# Fitting a nanobody to a strand surface of Cas2

A binding site that mixes oily and charged groups poses a chemical problem: covering the hydrophobic side chains can also strip water from their polar neighbors. The CRISPR-associated endoribonuclease Cas2 from Methanomicrobiales presented such a site, with Ile4, Val6, Tyr63 and Phe65 on its strands alongside Asp8, Glu34, Glu36 and Arg61.

Target sequence: MYVIIVYDINVDRVSKVCNFLRRYLTRVQNSVFEGEITDKQYAEIEYGLKHIIKKDEDSIRWYSFRMQDQVKVSSLGVEKADLCNII

Starting nanobody (VHH): QVKLQESGGGLVQPGGSLRLSCASSVPVSDLLFMGWYRQAPGKQRELVAGIFKLGKPIYADSVKGRFTISRDDAKNTVFLQMNSLTTEDTAVYYCNAFLYVKSDIADYWGQGTQVTVSS

This is the structural model for those sequences.
């Protein structure tokens, strides 16, 4: 699957999140990573992030693209207001 | 705000080709993802093709080998070349883009362009 991960993490933890994500993905903007991963790697990333973040302070959202499926949106932590889109 | 404008839809015979364009009001190189979705009558909207910021394309299995997505940074446009069209490709085609804005992703949609494949 191919993923885009965006995060808003407290400064105390942001470097740890960034260094962790670099093991799996490519950073394309300050708080955005993307790349191709396996289902096993997806589970590893989710598990590792859950152990780094504080769910009441930090926010992570990722978009997952599969060959056969619609785009799946998932999140951890604080739900951000969506800036949804005007056409 | 990102504005997306589709063009290139129309009527074509089976086996024919069309090229869709999606022009962006912001540099396409700044977008995290730019993609084409389609919706046929009575069906759910489905991803057809997309291109990521790093340049990797993705395709639905139903169009792989027939459709090619490309990005032209100088024109701020993403193209979908559609070859070997069949009646099953008849749909409204929508352009979609993701932009990173203040710690989150915002997504934007065009108005859609009709593609009709019939004899």
């Amino acid at each position: 699957m191919y993923v885009i991960i965006v995060y808003d993490i407290n400064v105390d933890r942001v470097s740890k999140v960034c260094n962790f994500l670099r093991r799996y993905l490519t950073r394309v903007q300050n708080s955005v990573f993307e790349g191709e991963i396996t289902d096993k790697q997806y589970a590893e990333i989710e598990y590792g992030l859950k152990h780094i973040i504080k769910k009441d302070e930090d926010s992570i959202r990722w978009y997952s693209f599969r060959m056969q499926d619609q785009v799946k949106v998932s999140s951890l932590g604080v739900e951000k207001a969506d800036l949804c889109n005007i056409i | 705000q990102v504005k997306l404008q589709e063009s290139g839809g129309g009527l074509v015979q089976p086996g024919g080709s069309l090229r869709l364009s999606c022009a962006s009001s912001v540099p396409v190189s700044d977008l995290l993802f730019m993609g084409w979705y389609r919706q046929a009558p009575g069906k759910q909207r489905e991803l057809v093709a997309g291109i990521f910021k790093l340049g990797k394309p993705i395709y639905a299995d139903s169009v792989k080998g027939r459709f090619t997505i490309s990005r032209d940074d100088a024109k701020n446009t993403v193209f979908l070349q559609m070859n070997s069209l069949t009646t099953e490709d008849t749909a409204v085609y929508y352009c979609n883009a993701f932009l990173y804005v203040k710690s989150d992703i915002a997504d934007y949609w065009g108005q859609g362009t009709q593609v009709t494949v019939s004899s």

All structures and binding effects described here were computed rather than measured. Numbering runs sequentially along each chain, not by an antibody scheme, and CDR1, CDR2 and CDR3 are the nanobody's binding loops. A script chose the replacements, all in the nanobody. Each design was compared with the parent sequence, the best obtained up to that point.

## Design 1: leucine 32 to glycine, leucine 54 to phenylalanine

In this variant, the predicted bond with the target was far weaker than in the parent sequence, and no reliable pose emerged. Leu32 in CDR1 had packed against target Ile4, Gln29 and Val32. Leu54 in CDR2 had lain against target Thr26, Val28 and Glu34, its backbone hydrogen-bonding to the glutamate. Glycine may have left a gap, or phenylalanine may have crowded its site.

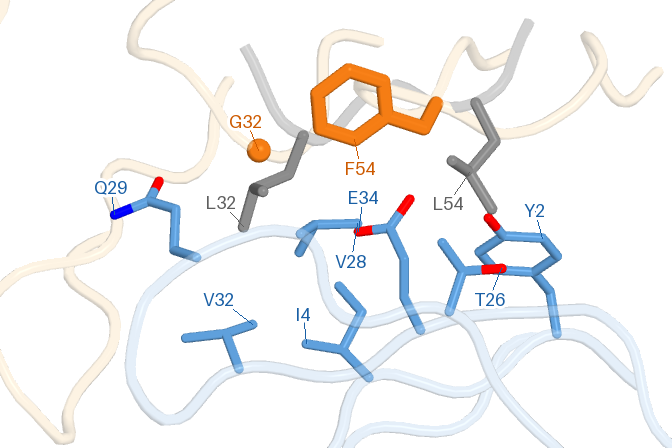
Leucine 32 to glycine and leucine 54 to phenylalanine near target Ile4, Val28, Val32 and Glu34, with old side chains gray, new ones orange and target residues blue. These views use one predicted model apiece and draw its polar contacts as dashes; the text counts only contacts that most of the models share.

## Design 2: phenylalanine 98 to tryptophan, isoleucine 105 to aspartate

As a result of these CDR3 replacements, predicted affinity fell sharply, and the pose became uncertain. Phe98 had rested on target Tyr63 and Phe65, and Ile105 on target Val6 and Tyr63. Burying aspartate's charge there would probably be costly, although the bulkier tryptophan could also have contributed.

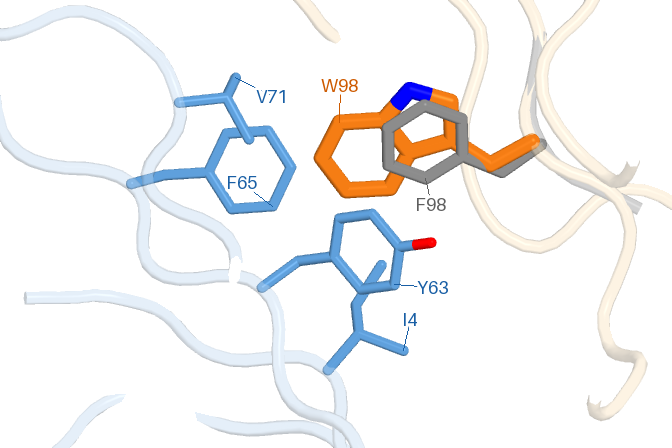
Phenylalanine 98 to tryptophan, overlaid on the earlier pose, near target Tyr63 and Phe65.

## Design 3: phenylalanine 52 to tryptophan, isoleucine 105 to valine

The computed affinity of this variant came out far behind that of the parent sequence, with no dependable pose. Phe52 in CDR2 had fitted among target Tyr2, Ile4 and Phe65. Both replacements kept their hydrophobic character, suggesting that size and shape also mattered.

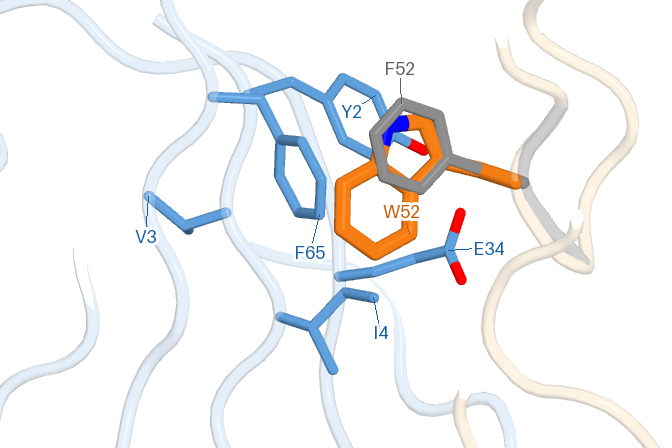
Phenylalanine 52 to tryptophan, overlaid on the earlier pose, near target Tyr2, Ile4 and Phe65.

## Design 4: phenylalanine 52 to isoleucine, alanine 106 to threonine

This pair seemed highly unfavorable to modelled binding and left the pose unresolved. Branched isoleucine may have been a poor substitute for a flat ring between target Tyr2 and Phe65. Ala106 in CDR3 had only grazed target Leu83, but threonine's effect could not be separated out.

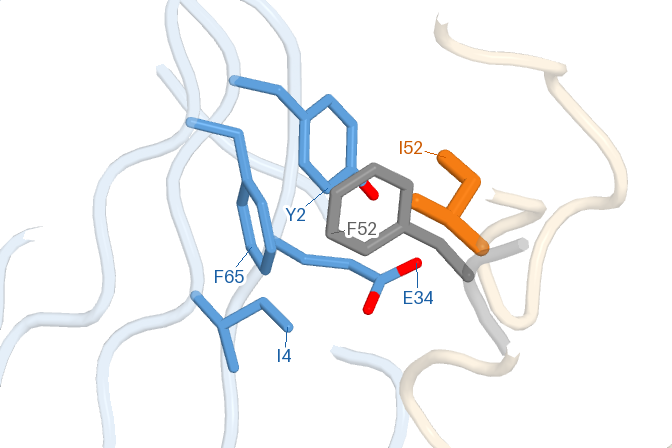
Phenylalanine 52 to isoleucine near target Tyr2, Ile4 and Phe65.

## Design 5: aspartate 30 to glutamate, phenylalanine 98 to serine

This mutant's predicted binding was diminished. Position 30 in CDR1 only brushed target Gln29 in either form, whereas Ser98 lost the packing on target Tyr63 and Phe65 and merely grazed target Ile87. The pose shifted: binder Phe33 left target Phe65, binder Phe52 reached target Glu34, and binder Lys53 hydrogen-bonded to target Gln29. These gains apparently did not repay the lost aromatic packing.

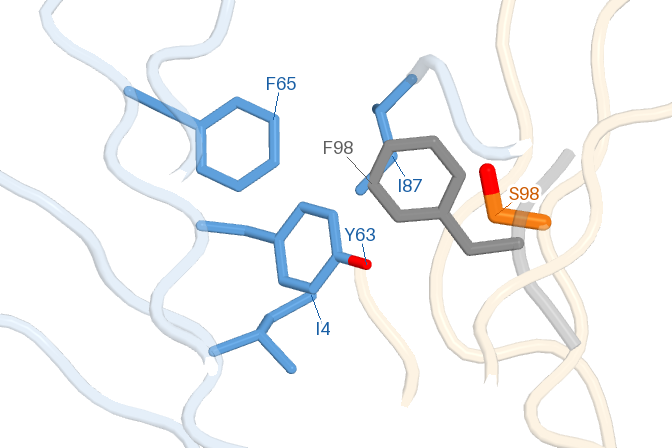
Phenylalanine 98 to serine near target Tyr63, Phe65 and Ile87.

## Design 6: lysine 53 to methionine, serine 103 to asparagine

In this variant, the predicted bond with the target was stronger than in the parent sequence. Met53 in CDR2 packed on target Val28 as lysine had, perhaps benefiting from having no charge beside that nonpolar residue. In CDR3, Ser103 had packed on target Asp8, while Asn103 only skimmed it and its neighbors. Binder Leu32 also lost target Ile4, so the contacts did not readily explain the gain. This design became the parent sequence.

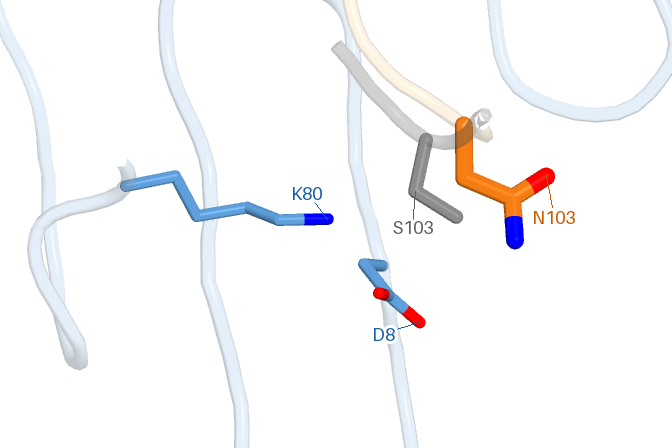
Serine 103 to asparagine near target Asp8 and Lys80.

## Design 7: tyrosine 59 to tryptophan, tyrosine 100 to tryptophan

With these replacements, computed affinity decreased. Position 59 in CDR2 stayed at the fringe of target Met67. Trp100 in CDR3 kept tyrosine's contacts with target Val6, Gln29 and Val32 and added Ser31. Binder Asp104 gained target Leu83, but binder Val101 lost it and binder Trp109 lost target Ile87. The larger ring may have disturbed the loop's seating.

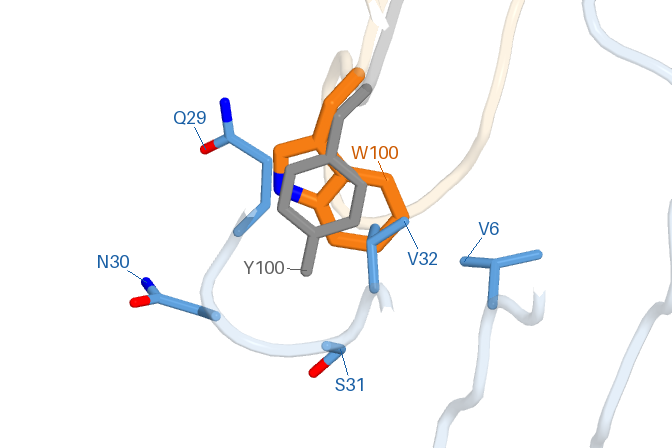
Tyrosine 100 to tryptophan near target Val6, Gln29, Ser31 and Val32.

## Design 8: phenylalanine 52 to tyrosine, tyrosine 100 to arginine

Set against the parent sequence, this variant came out far behind in predicted affinity and had no trustworthy pose. In the earlier arrangement, Tyr52 would bring a hydroxyl toward target Ile4 and Phe65, and Arg100 a charge toward target Val6 and Val32. Either might have been hard to bury.

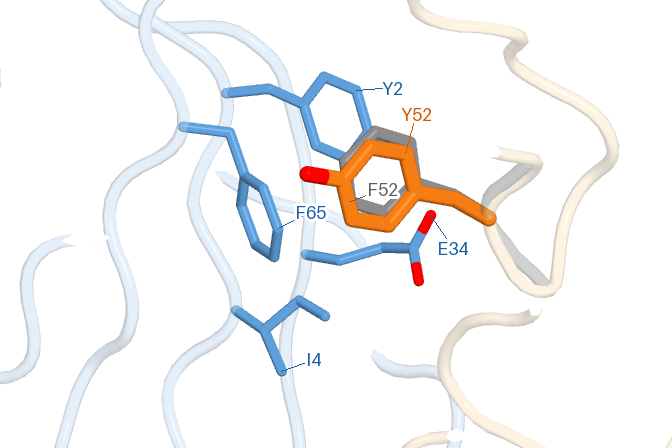
Phenylalanine 52 to tyrosine, overlaid on the earlier pose, near target Tyr2, Ile4 and Phe65.

## Design 9: leucine 32 to methionine, leucine 54 to aspartate

These replacements appeared strongly unfavorable to predicted binding, and the pose was in doubt. Leu32 had by now packed only on target Val32, and methionine was a conservative substitute. Aspartate was the likelier problem, putting a negative charge where Leu54 had covered target Val28 and Glu34.

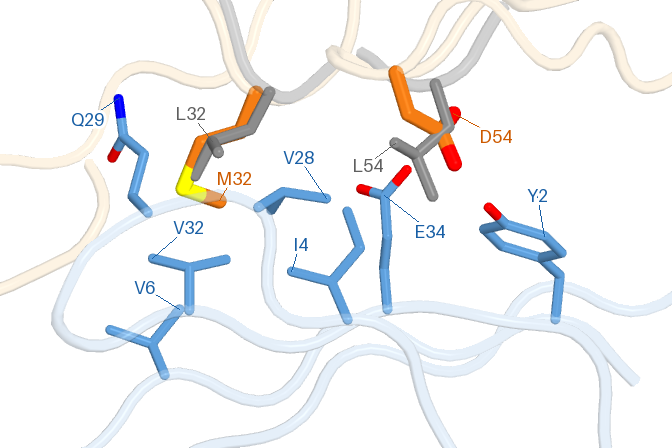
Leucine 32 to methionine and leucine 54 to aspartate near target Val28, Val32 and Glu34.

## Design 10: phenylalanine 33 to threonine, phenylalanine 98 to methionine

Modelled binding was diminished in this mutant. Phe33 in CDR1 had packed on target Phe65, which threonine scarcely reached. Met98 kept target Tyr63 and gained Ile86 but lost Ile4 and Phe65, and binder Val101 left target Leu83. Removing two rings from around target Phe65 probably accounted for the decline.

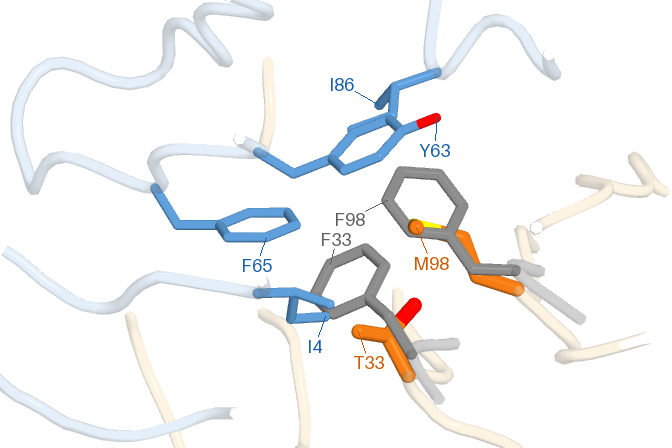
Phenylalanine 33 to threonine and phenylalanine 98 to methionine near target Ile4, Tyr63, Phe65 and Ile86.

## Design 11: phenylalanine 52 to tyrosine, tyrosine 100 to asparagine

Here the computed bond with the target was much weaker than in the parent sequence, without a credible pose. Small, polar asparagine probably could not cover target Val6 and Val32 as Tyr100 had. However, this design shared Tyr52 with design 8, so that hydroxyl could have explained both results.

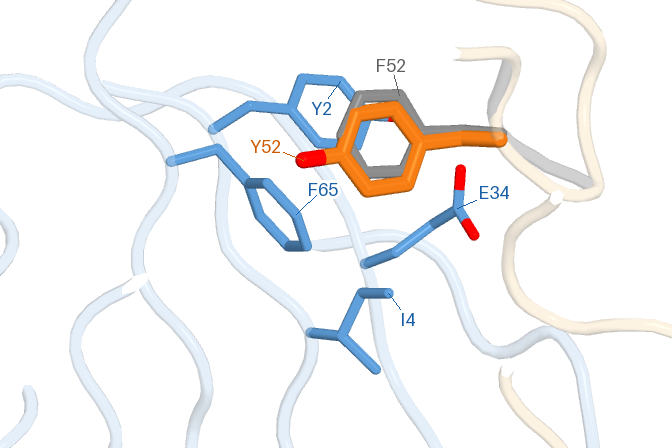
Phenylalanine 52 to tyrosine, overlaid on the earlier pose, near target Tyr2, Ile4, Glu34 and Phe65.

## Design 12: leucine 32 to asparagine, methionine 34 to valine

As a result of these CDR1 replacements, predicted affinity increased. Asn32 traded leucine's packing on target Val32 for a hydrogen bond to target Gln29, a natural pairing of amides. Position 34 had no persistent target contact in either form, though valine may have acted through the loop's shape. Binder Asn103 settled against target Asp8, while binder Trp109 lost target Ile87. Both replacements entered the parent sequence.

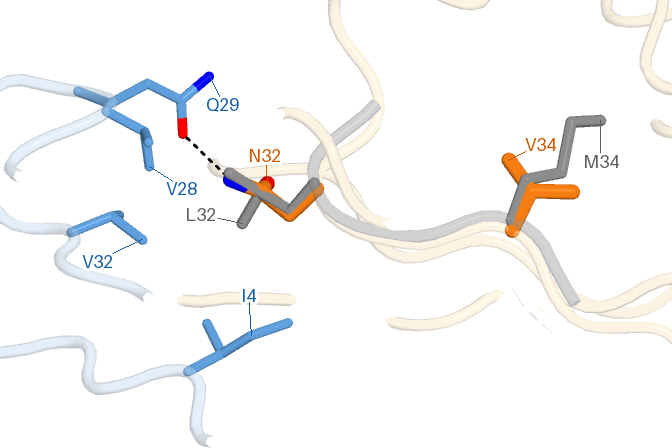
Leucine 32 to asparagine and methionine 34 to valine near target Gln29 and Val32.

## Design 13: proline 57 to lysine, tyrosine 108 to leucine

This variant's modelled affinity came out ahead of that of the parent sequence. Position 57 in CDR2 made no lasting target contact before or after. In CDR3, Tyr108 had packed on target Cys84, whereas Leu108 met the similarly aliphatic target Ile87. New hydrogen bonds joined the backbones of binder Asp107 and target Leu83, and the backbone of binder Trp109 to target Asn85. Leucine may have let the target's C-terminal tail lie closer. Both replacements were carried forward.

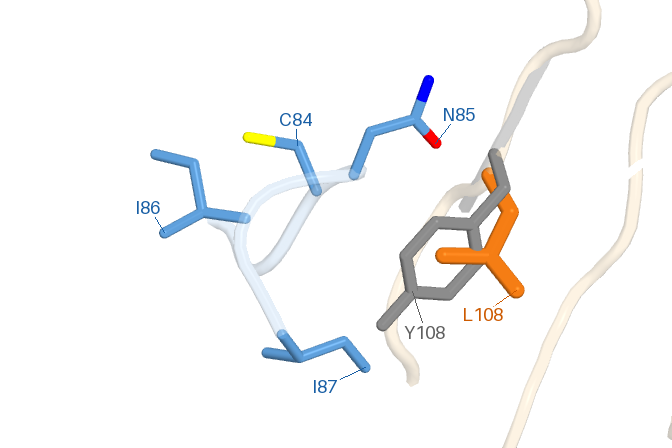
Tyrosine 108 to leucine near target Cys84, Asn85 and Ile87.

## Design 14: valine 101 to methionine, isoleucine 105 to valine

These CDR3 replacements seemed unfavorable to predicted binding. Val101 had packed on target Ile87, but Met101 only brushed target Leu83. Val105 retained target Val6 and Tyr63. Binder Phe98 lost target Ile4, binder Tyr100 lost target Ser31, and the backbone bond from binder Asp107 to target Leu83 disappeared, suggesting a general loosening of the loop.

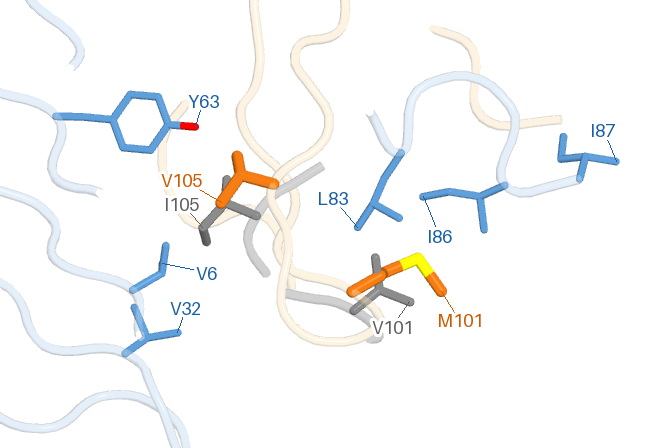
Valine 101 to methionine and isoleucine 105 to valine near target Val6, Tyr63, Leu83 and Ile87.

## Design 15: tyrosine 59 to leucine, asparagine 103 to arginine

This mutant's computed binding was roughly preserved. Leu59, like tyrosine, hardly reached target Met67. Arg103 kept the packing on target Asp8 and added a salt bridge, whose attraction may have been offset by the cost of shedding water. The parent sequence was retained.

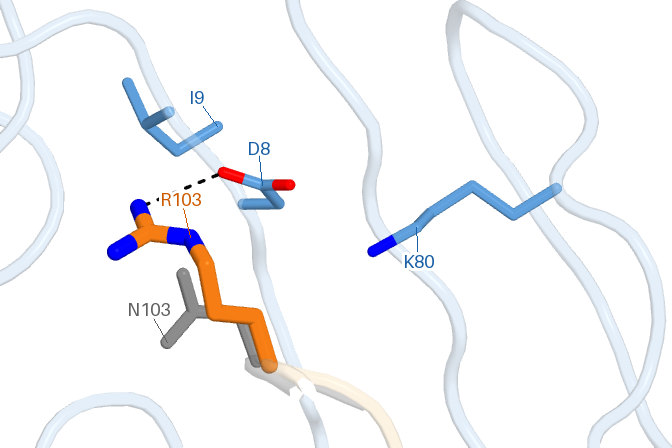
Asparagine 103 to arginine near target Asp8 and Lys80.

## Design 16: phenylalanine 33 to asparagine, valine 101 to phenylalanine

In this variant, the predicted bond was far weaker than in the parent sequence, and no pose was convincing. Asparagine removed a ring that had packed on target Phe65, while phenylalanine may have been too large for valine's place against target Ile87.

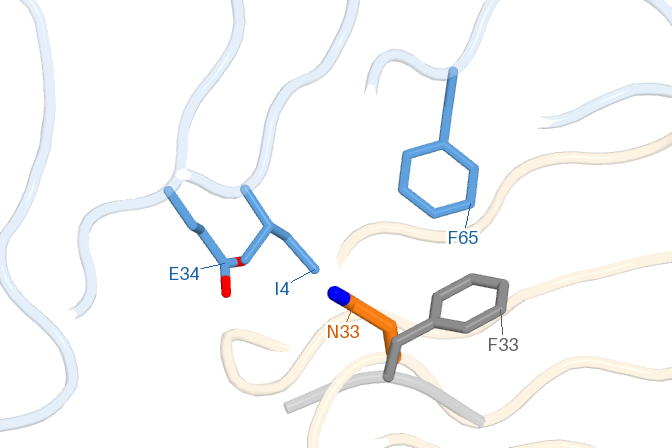
Phenylalanine 33 to asparagine, overlaid on the earlier pose, near target Ile4, Glu34 and Phe65.

## Design 17: asparagine 32 to tyrosine, phenylalanine 98 to leucine

With this pair, modelled affinity dropped steeply. Asn32 touched the target only lightly in the current parent sequence, while Tyr32 packed on target Val28, Gln29 and Val32. Leu98, however, kept only target Tyr63, losing Ile4 and Phe65. Binder Tyr100 left target Gln29 and Ser31, possibly displaced by the new ring, and binder Asp107 lost its backbone bond to target Leu83.

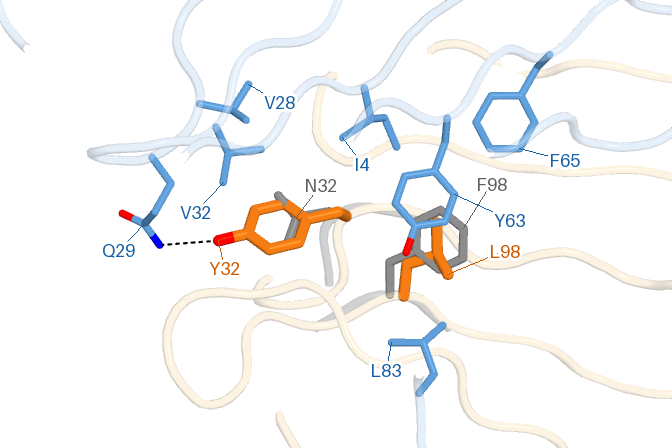
Asparagine 32 to tyrosine and phenylalanine 98 to leucine near target Gln29, Val32, Tyr63 and Phe65.

## Design 18: asparagine 103 to aspartate, isoleucine 105 to leucine

The predicted affinity of this variant came out about even with that of the parent sequence, which was kept. Asp103 still packed on target Asp8 despite their like charges, and Leu105 preserved the contacts with target Val6 and Tyr63. Binder Tyr100 lost target Val6 but gained a hydrogen bond to target Ser31. Together with design 15, this suggested that charge at position 103 mattered little.

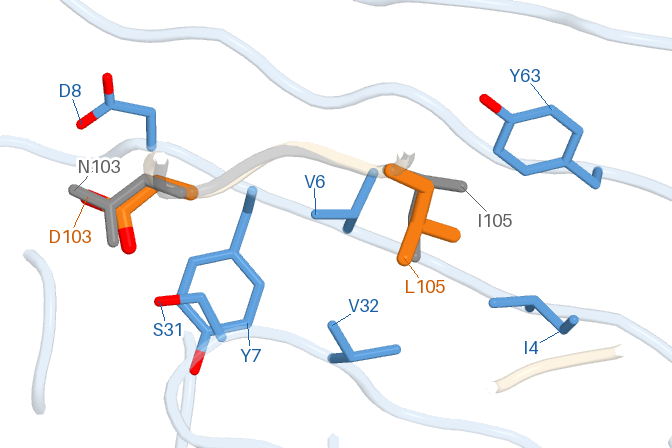
Asparagine 103 to aspartate and isoleucine 105 to leucine near target Val6, Asp8 and Tyr63.

## Design 19: phenylalanine 98 to glutamate, tyrosine 100 to isoleucine

These replacements appeared very unfavorable to computed binding, and no pose could be assigned with confidence. Glutamate would put a charge against target Ile4, Tyr63 and Phe65. Isoleucine probably lacked tyrosine's reach across target Val6, Gln29, Ser31 and Val32.

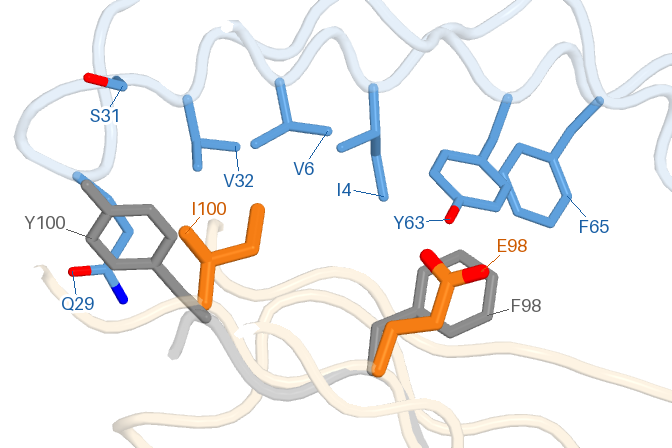
Phenylalanine 98 to glutamate and tyrosine 100 to isoleucine, overlaid on the earlier pose, near target Val6, Val32, Tyr63 and Phe65.

## The resulting sequence

Design 13 was the best overall, with a confidently modelled interface and far better predicted binding than the starting nanobody. It carried Asn32, Val34, Met53, Lys57, Asn103 and Leu108.

Final sequence: QVKLQESGGGLVQPGGSLRLSCASSVPVSDLNFVGWYRQAPGKQRELVAGIFMLGKKIYADSVKGRFTISRDDAKNTVFLQMNSLTTEDTAVYYCNAFLYVKNDIADLWGQGTQVTVSS

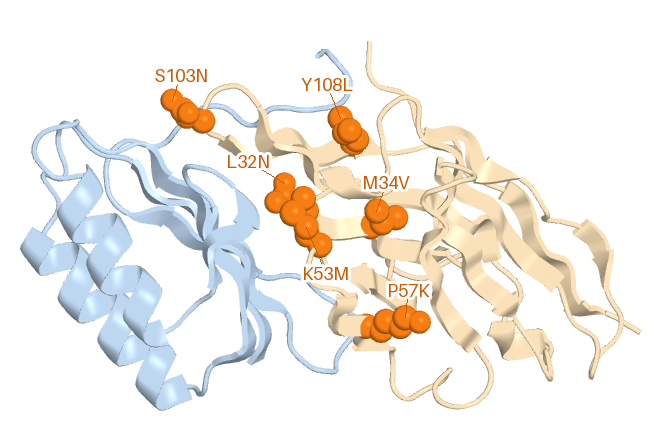
The final complex, with the target pale blue, the binder pale orange and side chains that differ from the start shown as orange spheres.

## What this target wants from a binder

Because replacements came in pairs, preferences at single positions remained inferences. The predictions favored an aromatic core: binder Phe33, Phe52 and Phe98 around target Phe65, and binder Tyr100 over target Val6 and Val32. Every design that altered one of these rings fared worse, even with another aromatic residue.

Around that core, the predictions favored leucine at binder position 54, isoleucine or leucine at 105, and uncharged Met53 against target Val28. Binder Val101 and Leu108 suited target Ile87, with backbone hydrogen bonds securing the target's tail. Small, polar asparagine was accommodated at position 32, and position 103 tolerated either charge. Salt bridges from binder Lys56 to target Glu36 and from binder Asp104 to target Arg61 were present in both the starting and final complexes but went untested.

The predictions argued against charge on the hydrophobic surface, against smaller or larger substitutes for the core rings, and against gaining a contact at the expense of CDR3's existing fit.